Scientist: The target is the bacterial sulfur relay protein DsrC: MQIQSAIDLTTLDVDSEGYLTDATQWTPEIAREIARDAGIELTDKHVEVLQFLRERHFEGTPLTIRRVGKSGVVTIKEFYGLFPGGPLKVSSRIAGIPKPASCV

The starting minibinder is: SVEGEAVDFVEVAVELYAGNPDIQRRARRVRRAAEAGDLRALIRLLREIMARMVLDTESKRQLYRYAQNSLQAVEEEYARQQ

Predicted starting complex, target first:
């Protein structure tokens, strides 16, 4: 793996929708590459949200926009602004965790 | 609070539905009803906004699910106060 160079995404195990199949492969550098592919430049606030999502995932806690809004990290307006295009789906892909359930 | 969740919902809805004046007008009424603690008005307004939401993007579909949960929370709080 080249440090400081573009991540070679062809070596990552992703599903057909671009979600990492193994959340333990995730690094901040991988997150930045996935985010760039989605047209997003990660800020510190993005990273705080990604960490919140990853922590909940490894605890086994279901993820919802309502839970993000109650987190104290961001409001749902901020969440929509940070991750346009369906914020829970987009943020989960960048966070390297599974696709969220569509009904939440 | 249930009022806060309703306001959070409409702050996003006004952005996603900028071209829908019916939603814009009702969002303003949600803010006023929330400030007044008027849960009956919030229930009516949330239902009216949700009925007007075209769900043609993932962002809008996710927001609609948030709205359903917010409405249920307001309804439960209203029932507790009766």
């Amino acid at each position: 793996m080249q440090i400081q160079s573009a991540i070679d995404l062809t070596t990552l195990d992703v599903d057909s929708e671009g979600y990492l199949t193994d959340a333990t492969q995730w690094t901040p550098e991988i997150a930045r590459e996935i985010a760039r592919d989605a047209g997003i430049e990660l800020t510190d606030k993005h990273v705080e949200v990604l960490q919140f999502l990853r922590e909940r995932h490894f605890e086994g806690t279901p993820l919802t926009i309502r839970r993000v809004g109650k987190s104290g990290v961001v409001t749902i307006k901020e969440f929509y602004g940070l991750f346009p295009g369906g914020p829970l789906k987009v943020s989960s892909r960048i966070a390297g965790i599974p696709k969220p359930a569509s009904c939440v | 609070s249930v009022e806060g969740e309703a306001v959070d919902f409409v702050e996003v809805a006004v952005e996603l539905y900028a071209g829908n004046p019916d939603i814009q007008r009702r969002a303003r009424r949600v803010r006023r009803a929330a400030e007044a603690g008027d849960l009956r008005a919030l229930i009516r307004l949330l239902r009216e906004i949700m009925a007007r939401m075209v769900l043609d993007t993932e962002s809008k579909r996710q927001l609609y699910r948030y709205a359903q949960n917010s409405l249920q929370a307001v309804e439960e709080e209203y029932a507790r106060q009766q």

All structures and binding outcomes here are computed predictions rather than measurements.

Does A51R/R65M weaken or strengthen the binder's grip?

Colleague: It strengthens the predicted grip, and this variant becomes the parent. On binder helix 4, Arg65 lies against target Cys103 and Val104, whereas Met65 meets Ser102 and Cys103. Position 51, on helix 3, makes no lasting target contact with either residue. The changes come together, so neither gets the credit alone.

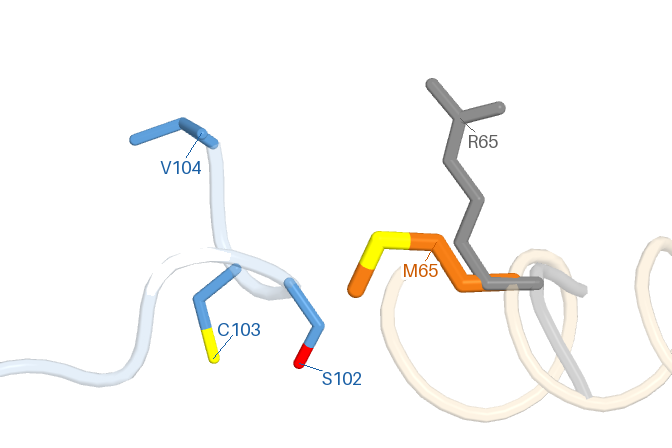
R65M beside target Ser102, Cys103 and Val104, with the old side chain gray, the new one orange and target residues blue. The close-ups each come from a single predicted structure, whose polar contacts are dashed; the text counts only contacts that most of the models share.

Scientist: Assume Q62M is introduced. Is binding predicted to drop?

Colleague: Yes, it's predicted to drop sharply. Gln62, on helix 4, touches target Ile65, Gly86 and Leu88 and hydrogen-bonds to the Leu88 backbone. Methionine lacks the amide for that bond, which may explain why no reliable bound arrangement emerges.

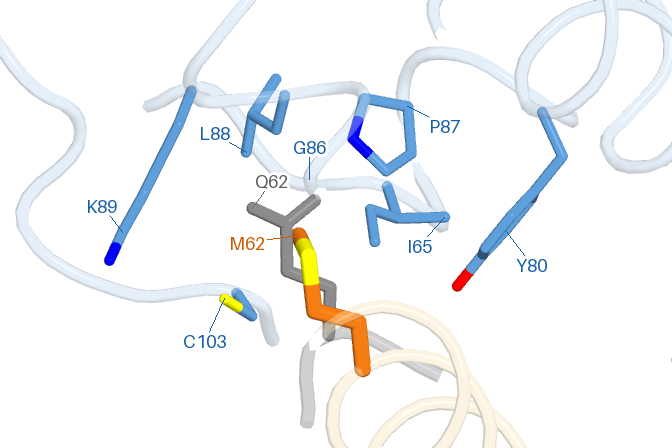
Q62M amid target residues including Ile65, Gly86 and Leu88.

Scientist: Is the S59V variant a stronger binder?

Colleague: No, it's predicted to be far weaker, and its placement is uncertain. Ser59, on helix 4, hydrogen-bonds to the backbone of target Gly86, while its own backbone bonds to target Tyr80. Branched, nonpolar valine probably suits the polar backbone of that glycine loop poorly.

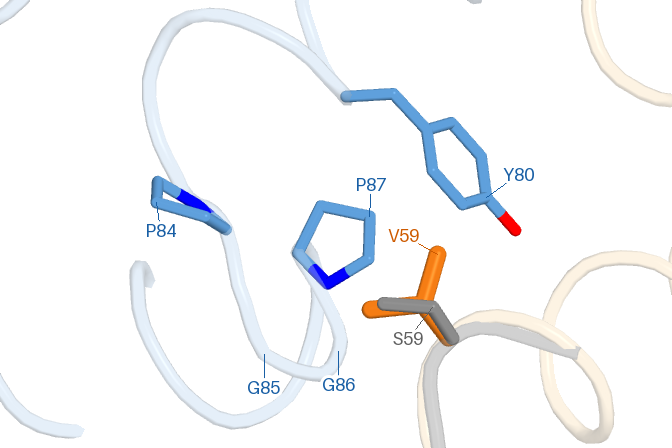
S59V laid onto the parent's pose, near target Tyr80, Gly85 and Gly86.

Scientist: Imagine the parent with only N69V changed. How does its affinity compare?

Colleague: Predicted affinity is lower. Asn69, on helix 4, only grazes target Arg66, while valine rests against both Arg66 and Val104. Despite the added contact, a nonpolar group may be a poor neighbor for the charged arginine.

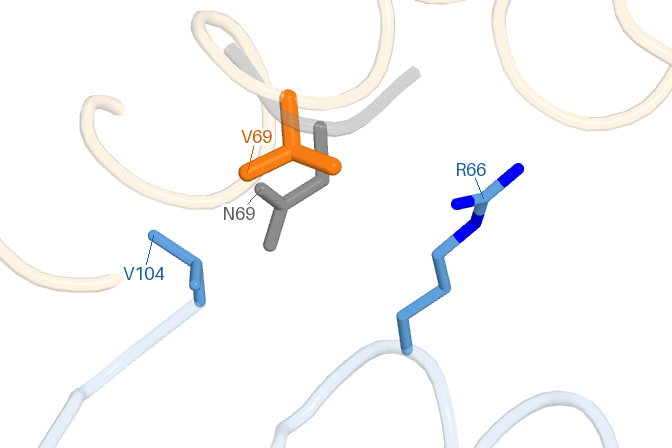
N69V beside target Arg66 and Val104.

Scientist: Evaluate G4E: better binder, worse, or equivalent?

Colleague: Much worse in the prediction, with no dependable binding mode. Gly4, on helix 1, has no stable target contact, so the contacts don't explain this.

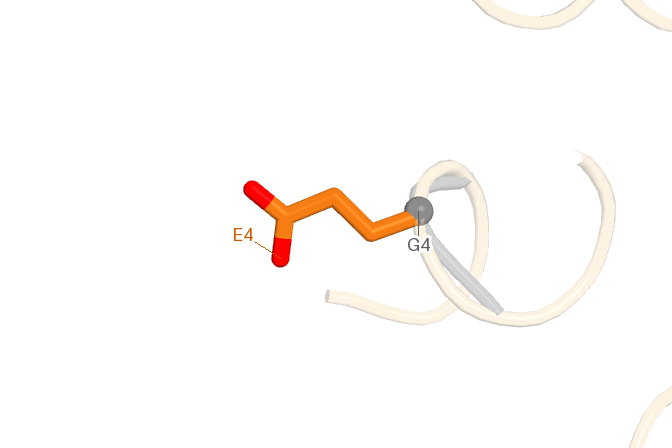
G4E laid onto the parent's pose, with no target residue close enough to draw.

Scientist: Does E58Q loosen or tighten the grip?

Colleague: It greatly loosens the modeled grip, leaving the complex poorly defined. Glu58, on helix 4, sits against target Gly85, Gly86 and Lys89. Glutamine is similar in size but neutral, suggesting that negative charge near the lysine matters even without a salt bridge.

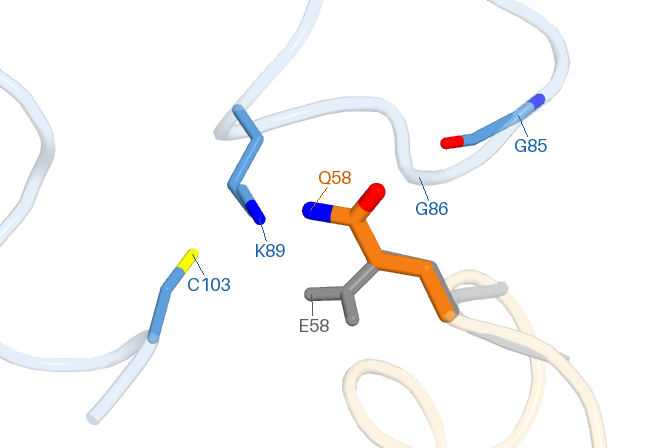
E58Q overlaid on the parent's pose, near target Gly85, Gly86 and Lys89.

Scientist: Suppose E5R is introduced. Is binding expected to fall?

Colleague: Yes, a steep fall is expected, and the binder has no convincing placement. Glu5, on helix 1, forms salt bridges with target Arg66 and Lys70. Reversing its charge likely turns attraction into repulsion.

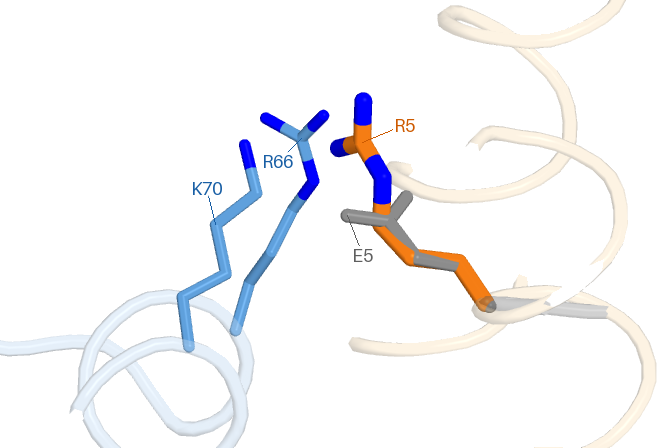
E5R overlaid on the parent's pose, near target Arg66 and Lys70.

Scientist: Does S70V make a stronger binder?

Colleague: Yes, it's predicted to be far stronger, and it becomes the parent. Neither residue at this helix 4 position steadily touches the target. Elsewhere, binder Gln62 gains a hydrogen bond to the target's Gly86 backbone, and binder Asn69 settles against target Arg66. Binder Glu5 loses its bridge to target Lys70, and binder Asp8 leaves target Ile76. Valine may improve the binder's internal packing, but that is an inference.

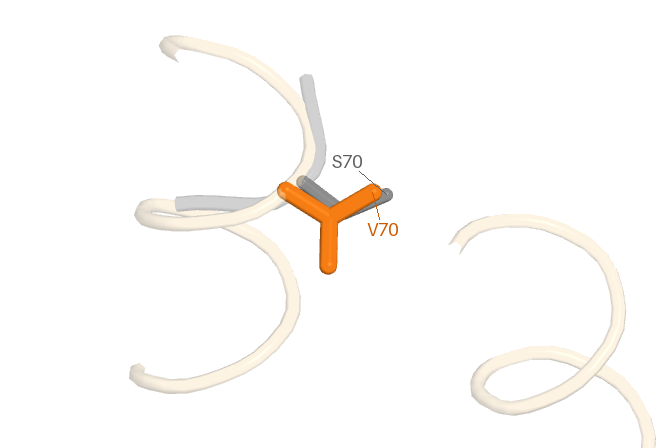
S70V, with no target residue close enough to draw.

Scientist: Picture this parent with E5Y/Q62I. How does affinity compare?

Colleague: Computed affinity is much lower, with no trustworthy bound structure. Tyrosine cannot keep Glu5's salt bridge to target Arg66, and isoleucine cannot reproduce Gln62's hydrogen bonds to the target backbone at Gly86 and Leu88. Either loss could be responsible.

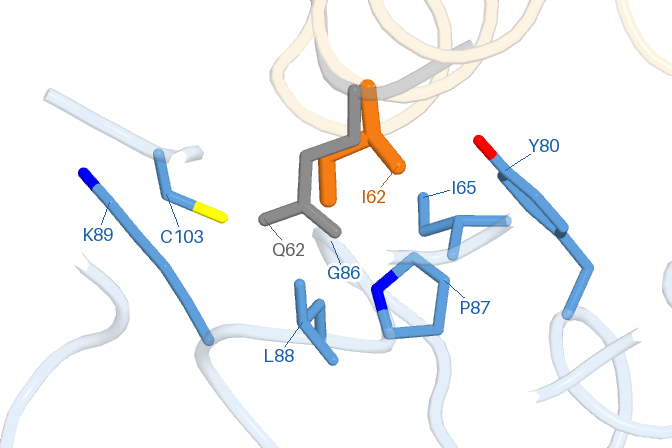
Q62I laid onto the parent's pose, near target Ile65, Gly86, Leu88 and Cys103.

Scientist: How does S59V/Y66R rate: better, worse, or equivalent?

Colleague: Far worse by prediction, with the docking unresolved. Tyr66, on helix 4, lies against target Ile65, Arg66 and Ile76, so arginine would trade an aromatic ring for positive charge beside another arginine. But S59V already does badly alone, leaving the cost of Y66R unknown.

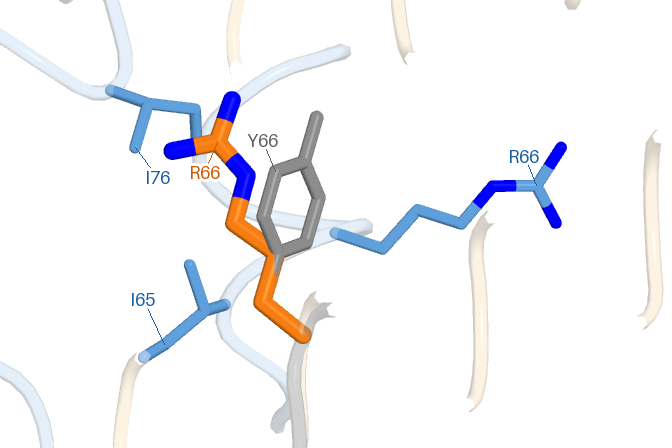
Y66R laid onto the parent's pose, near target Ile65, Arg66 and Ile76.

Scientist: Does V12I weaken or strengthen the hold?

Colleague: It weakens the predicted hold greatly, and no clear binding mode remains. Val12, on helix 1, nestles against target Ile76, Lys77 and Tyr80. Isoleucine adds just one carbon, which suggests there is little spare room.

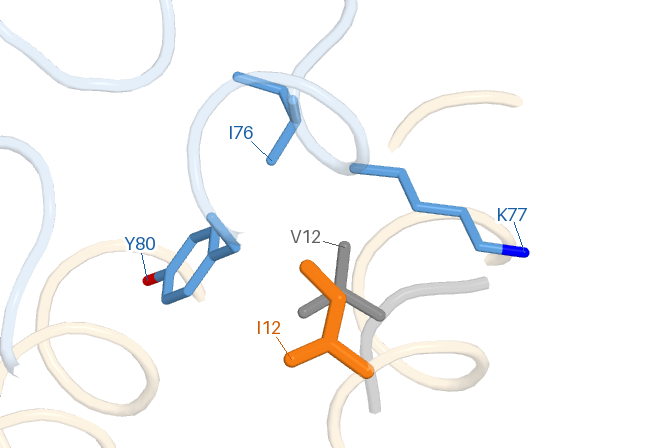
V12I beside target Ile76, Lys77 and Tyr80.

Scientist: Assume E5D is made. Is binding predicted to drop?

Colleague: Yes, the predicted drop is large. Aspartate keeps the salt bridge to target Arg66 and adds one to Lys70, but lacks glutamate's packing against Arg66. Binder Asn69 also loses its packing on that arginine. Charge alone seems insufficient, and glutamate's longer reach probably matters.

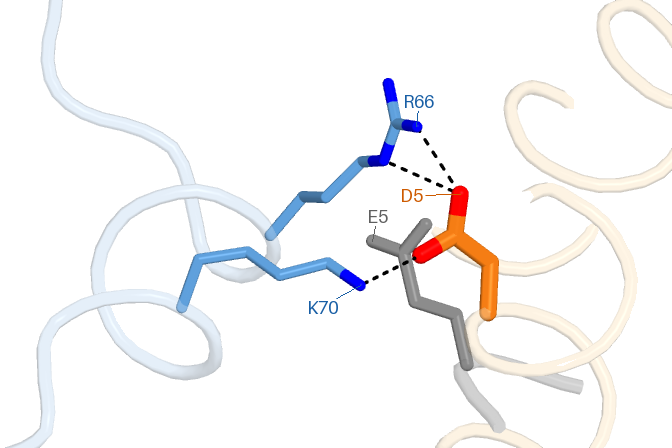
E5D beside target Arg66 and Lys70.

Scientist: Is the D22A variant stronger?

Colleague: No, it's predicted to bind about as well, so the parent stays. Position 22, on helix 2, makes no persistent target contact as either aspartate or alanine.

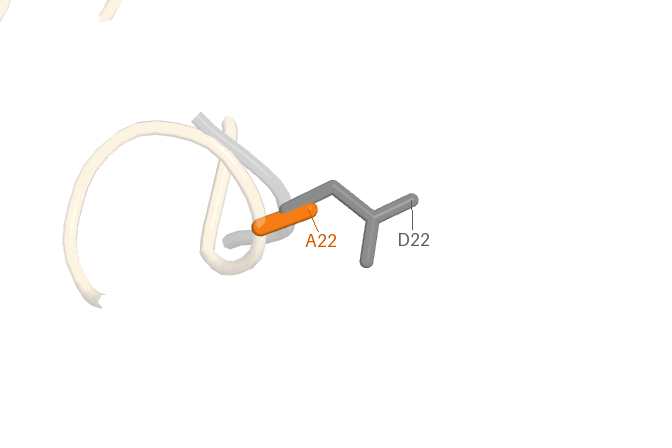
D22A, with no target residue near enough to show.

Scientist: Imagine a version differing only by E15K/L63K. Where does its affinity stand?

Colleague: Far below the parent's in the prediction, without a reliable placement. Glu15, on helix 1, forms a salt bridge with target Lys77. Leu63, on helix 4, leans on target Tyr80 and hydrogen-bonds to it through its own backbone. The lysines could repel Lys77 and spoil the nonpolar packing, though their effects can't be separated.

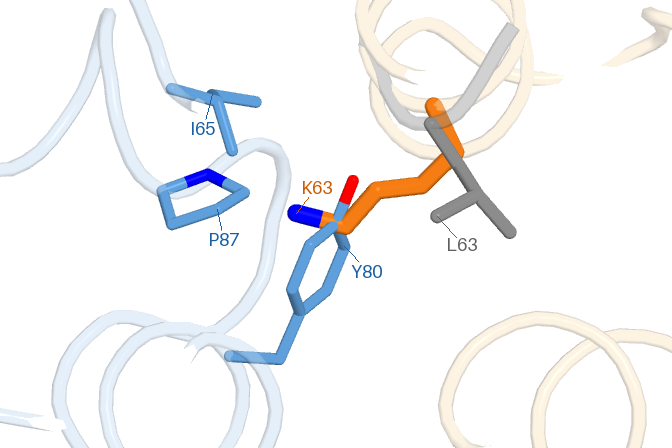
L63K overlaid on the parent's pose, near target Ile65, Tyr80 and Pro87.

Scientist: Evaluate N69D: better, worse, or equivalent?

Colleague: A better predicted binder, and the new parent. Aspartate lies against target Arg66 as asparagine does, while binder Gln62 loses its hydrogen bond to target Gly86. Negative charge beside the arginine plausibly helps, although no salt bridge appears there.

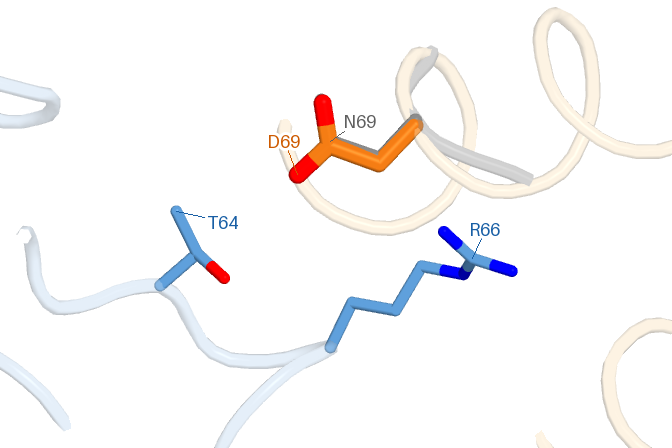
N69D beside target Thr64 and Arg66.

Scientist: Does V12W/D69I loosen or tighten the grip?

Colleague: It loosens the computed grip severely, leaving the bound geometry uncertain. Tryptophan probably crowds Val12's niche among target Ile76, Lys77 and Tyr80, and isoleucine removes the charge beside target Arg66. Both ideas fit the earlier single changes, but neither is isolated here.

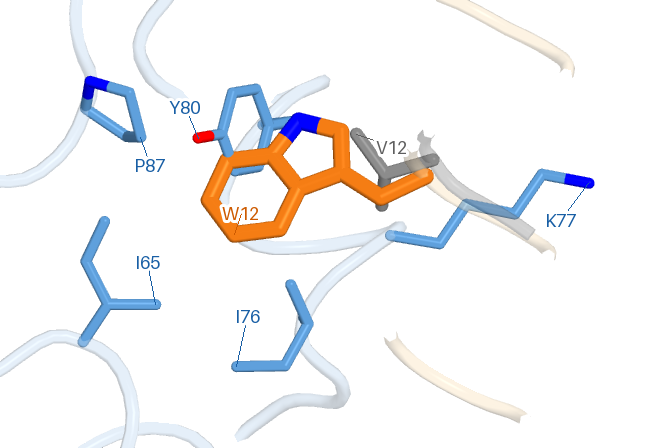
V12W laid onto the parent's pose, near target Ile76, Lys77 and Tyr80.

Scientist: Suppose E5S is introduced. Is binding expected to drop?

Colleague: Yes, it's expected to drop a long way. Serine merely brushes target Arg66, apparently lacking the length and charge for glutamate's packing and salt bridge. Binder Gln62 gains contact with target Ile65, while binder Leu63 loses its packing against target Tyr80.

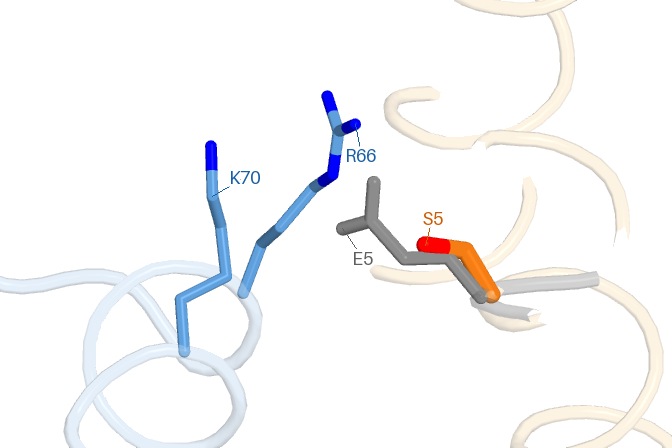
E5S beside target Arg66 and Lys70.

Scientist: Is the S59D variant a stronger binder?

Colleague: No, predicted binding is about the same, so serine stays. Aspartate keeps the hydrogen bonds with target Tyr80 and Gly86, adds one to the Gly85 backbone, and presses against Tyr80 and Gly85. A small hydrogen-bonding residue seems sufficient here.

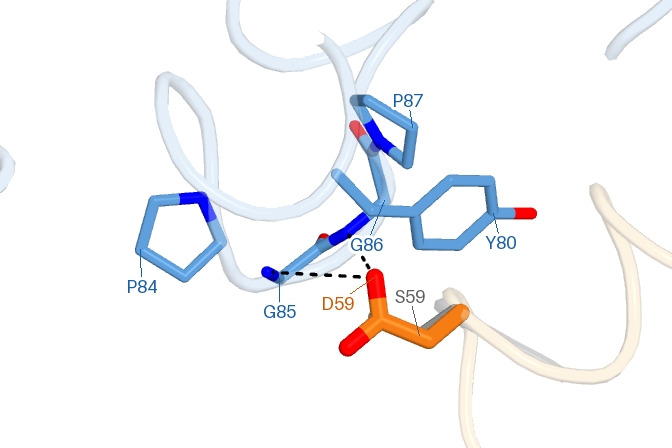
S59D beside target Tyr80, Gly85 and Gly86.

Scientist: Which design ranks best overall?

Colleague: The one carrying A51R/R65M/N69D/S70V, predicted to bind far better than the start, with a confidently modeled interface: SVEGEAVDFVEVAVELYAGNPDIQRRARRVRRAAEAGDLRALIRLLREIMRRMVLDTESKRQLYMYAQDVLQAVEEEYARQQ

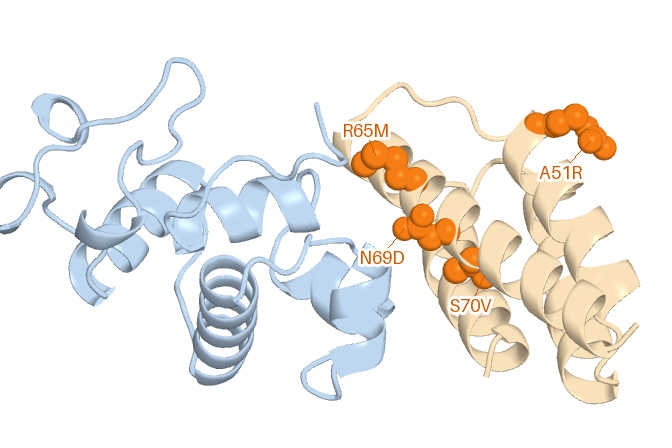
The final complex, with the target pale blue, the binder pale orange and side chains differing from the start as orange spheres.

Scientist: What does this target want from a binder?

Colleague: The predictions favor an interface on binder helices 1 and 4, with acidic side chains facing basic ones: Glu5 and Asp69 at target Arg66, Glu15 at target Lys77, and Glu58 near target Lys89. The target backbone from Gly85 to Leu88 suits hydrogen-bonding partners, namely glutamine at binder position 62 and serine or aspartate at 59.

Binder Val12, Leu63 and Tyr66 cover the nonpolar patch of target Ile65, Ile76 and Tyr80, while binder Met65 meets target Ser102 and Cys103. Positions 15, 63, 65 and 66 change only in pairs, so their preferences are less certain. Valine is favored at binder position 70 and glycine over glutamate at 4, although neither steadily touches the target.

The predictions argue against shortening Glu5 or reversing its charge, neutralizing Glu58, enlarging Val12, or putting nonpolar side chains at binder positions 59, 62 or 69.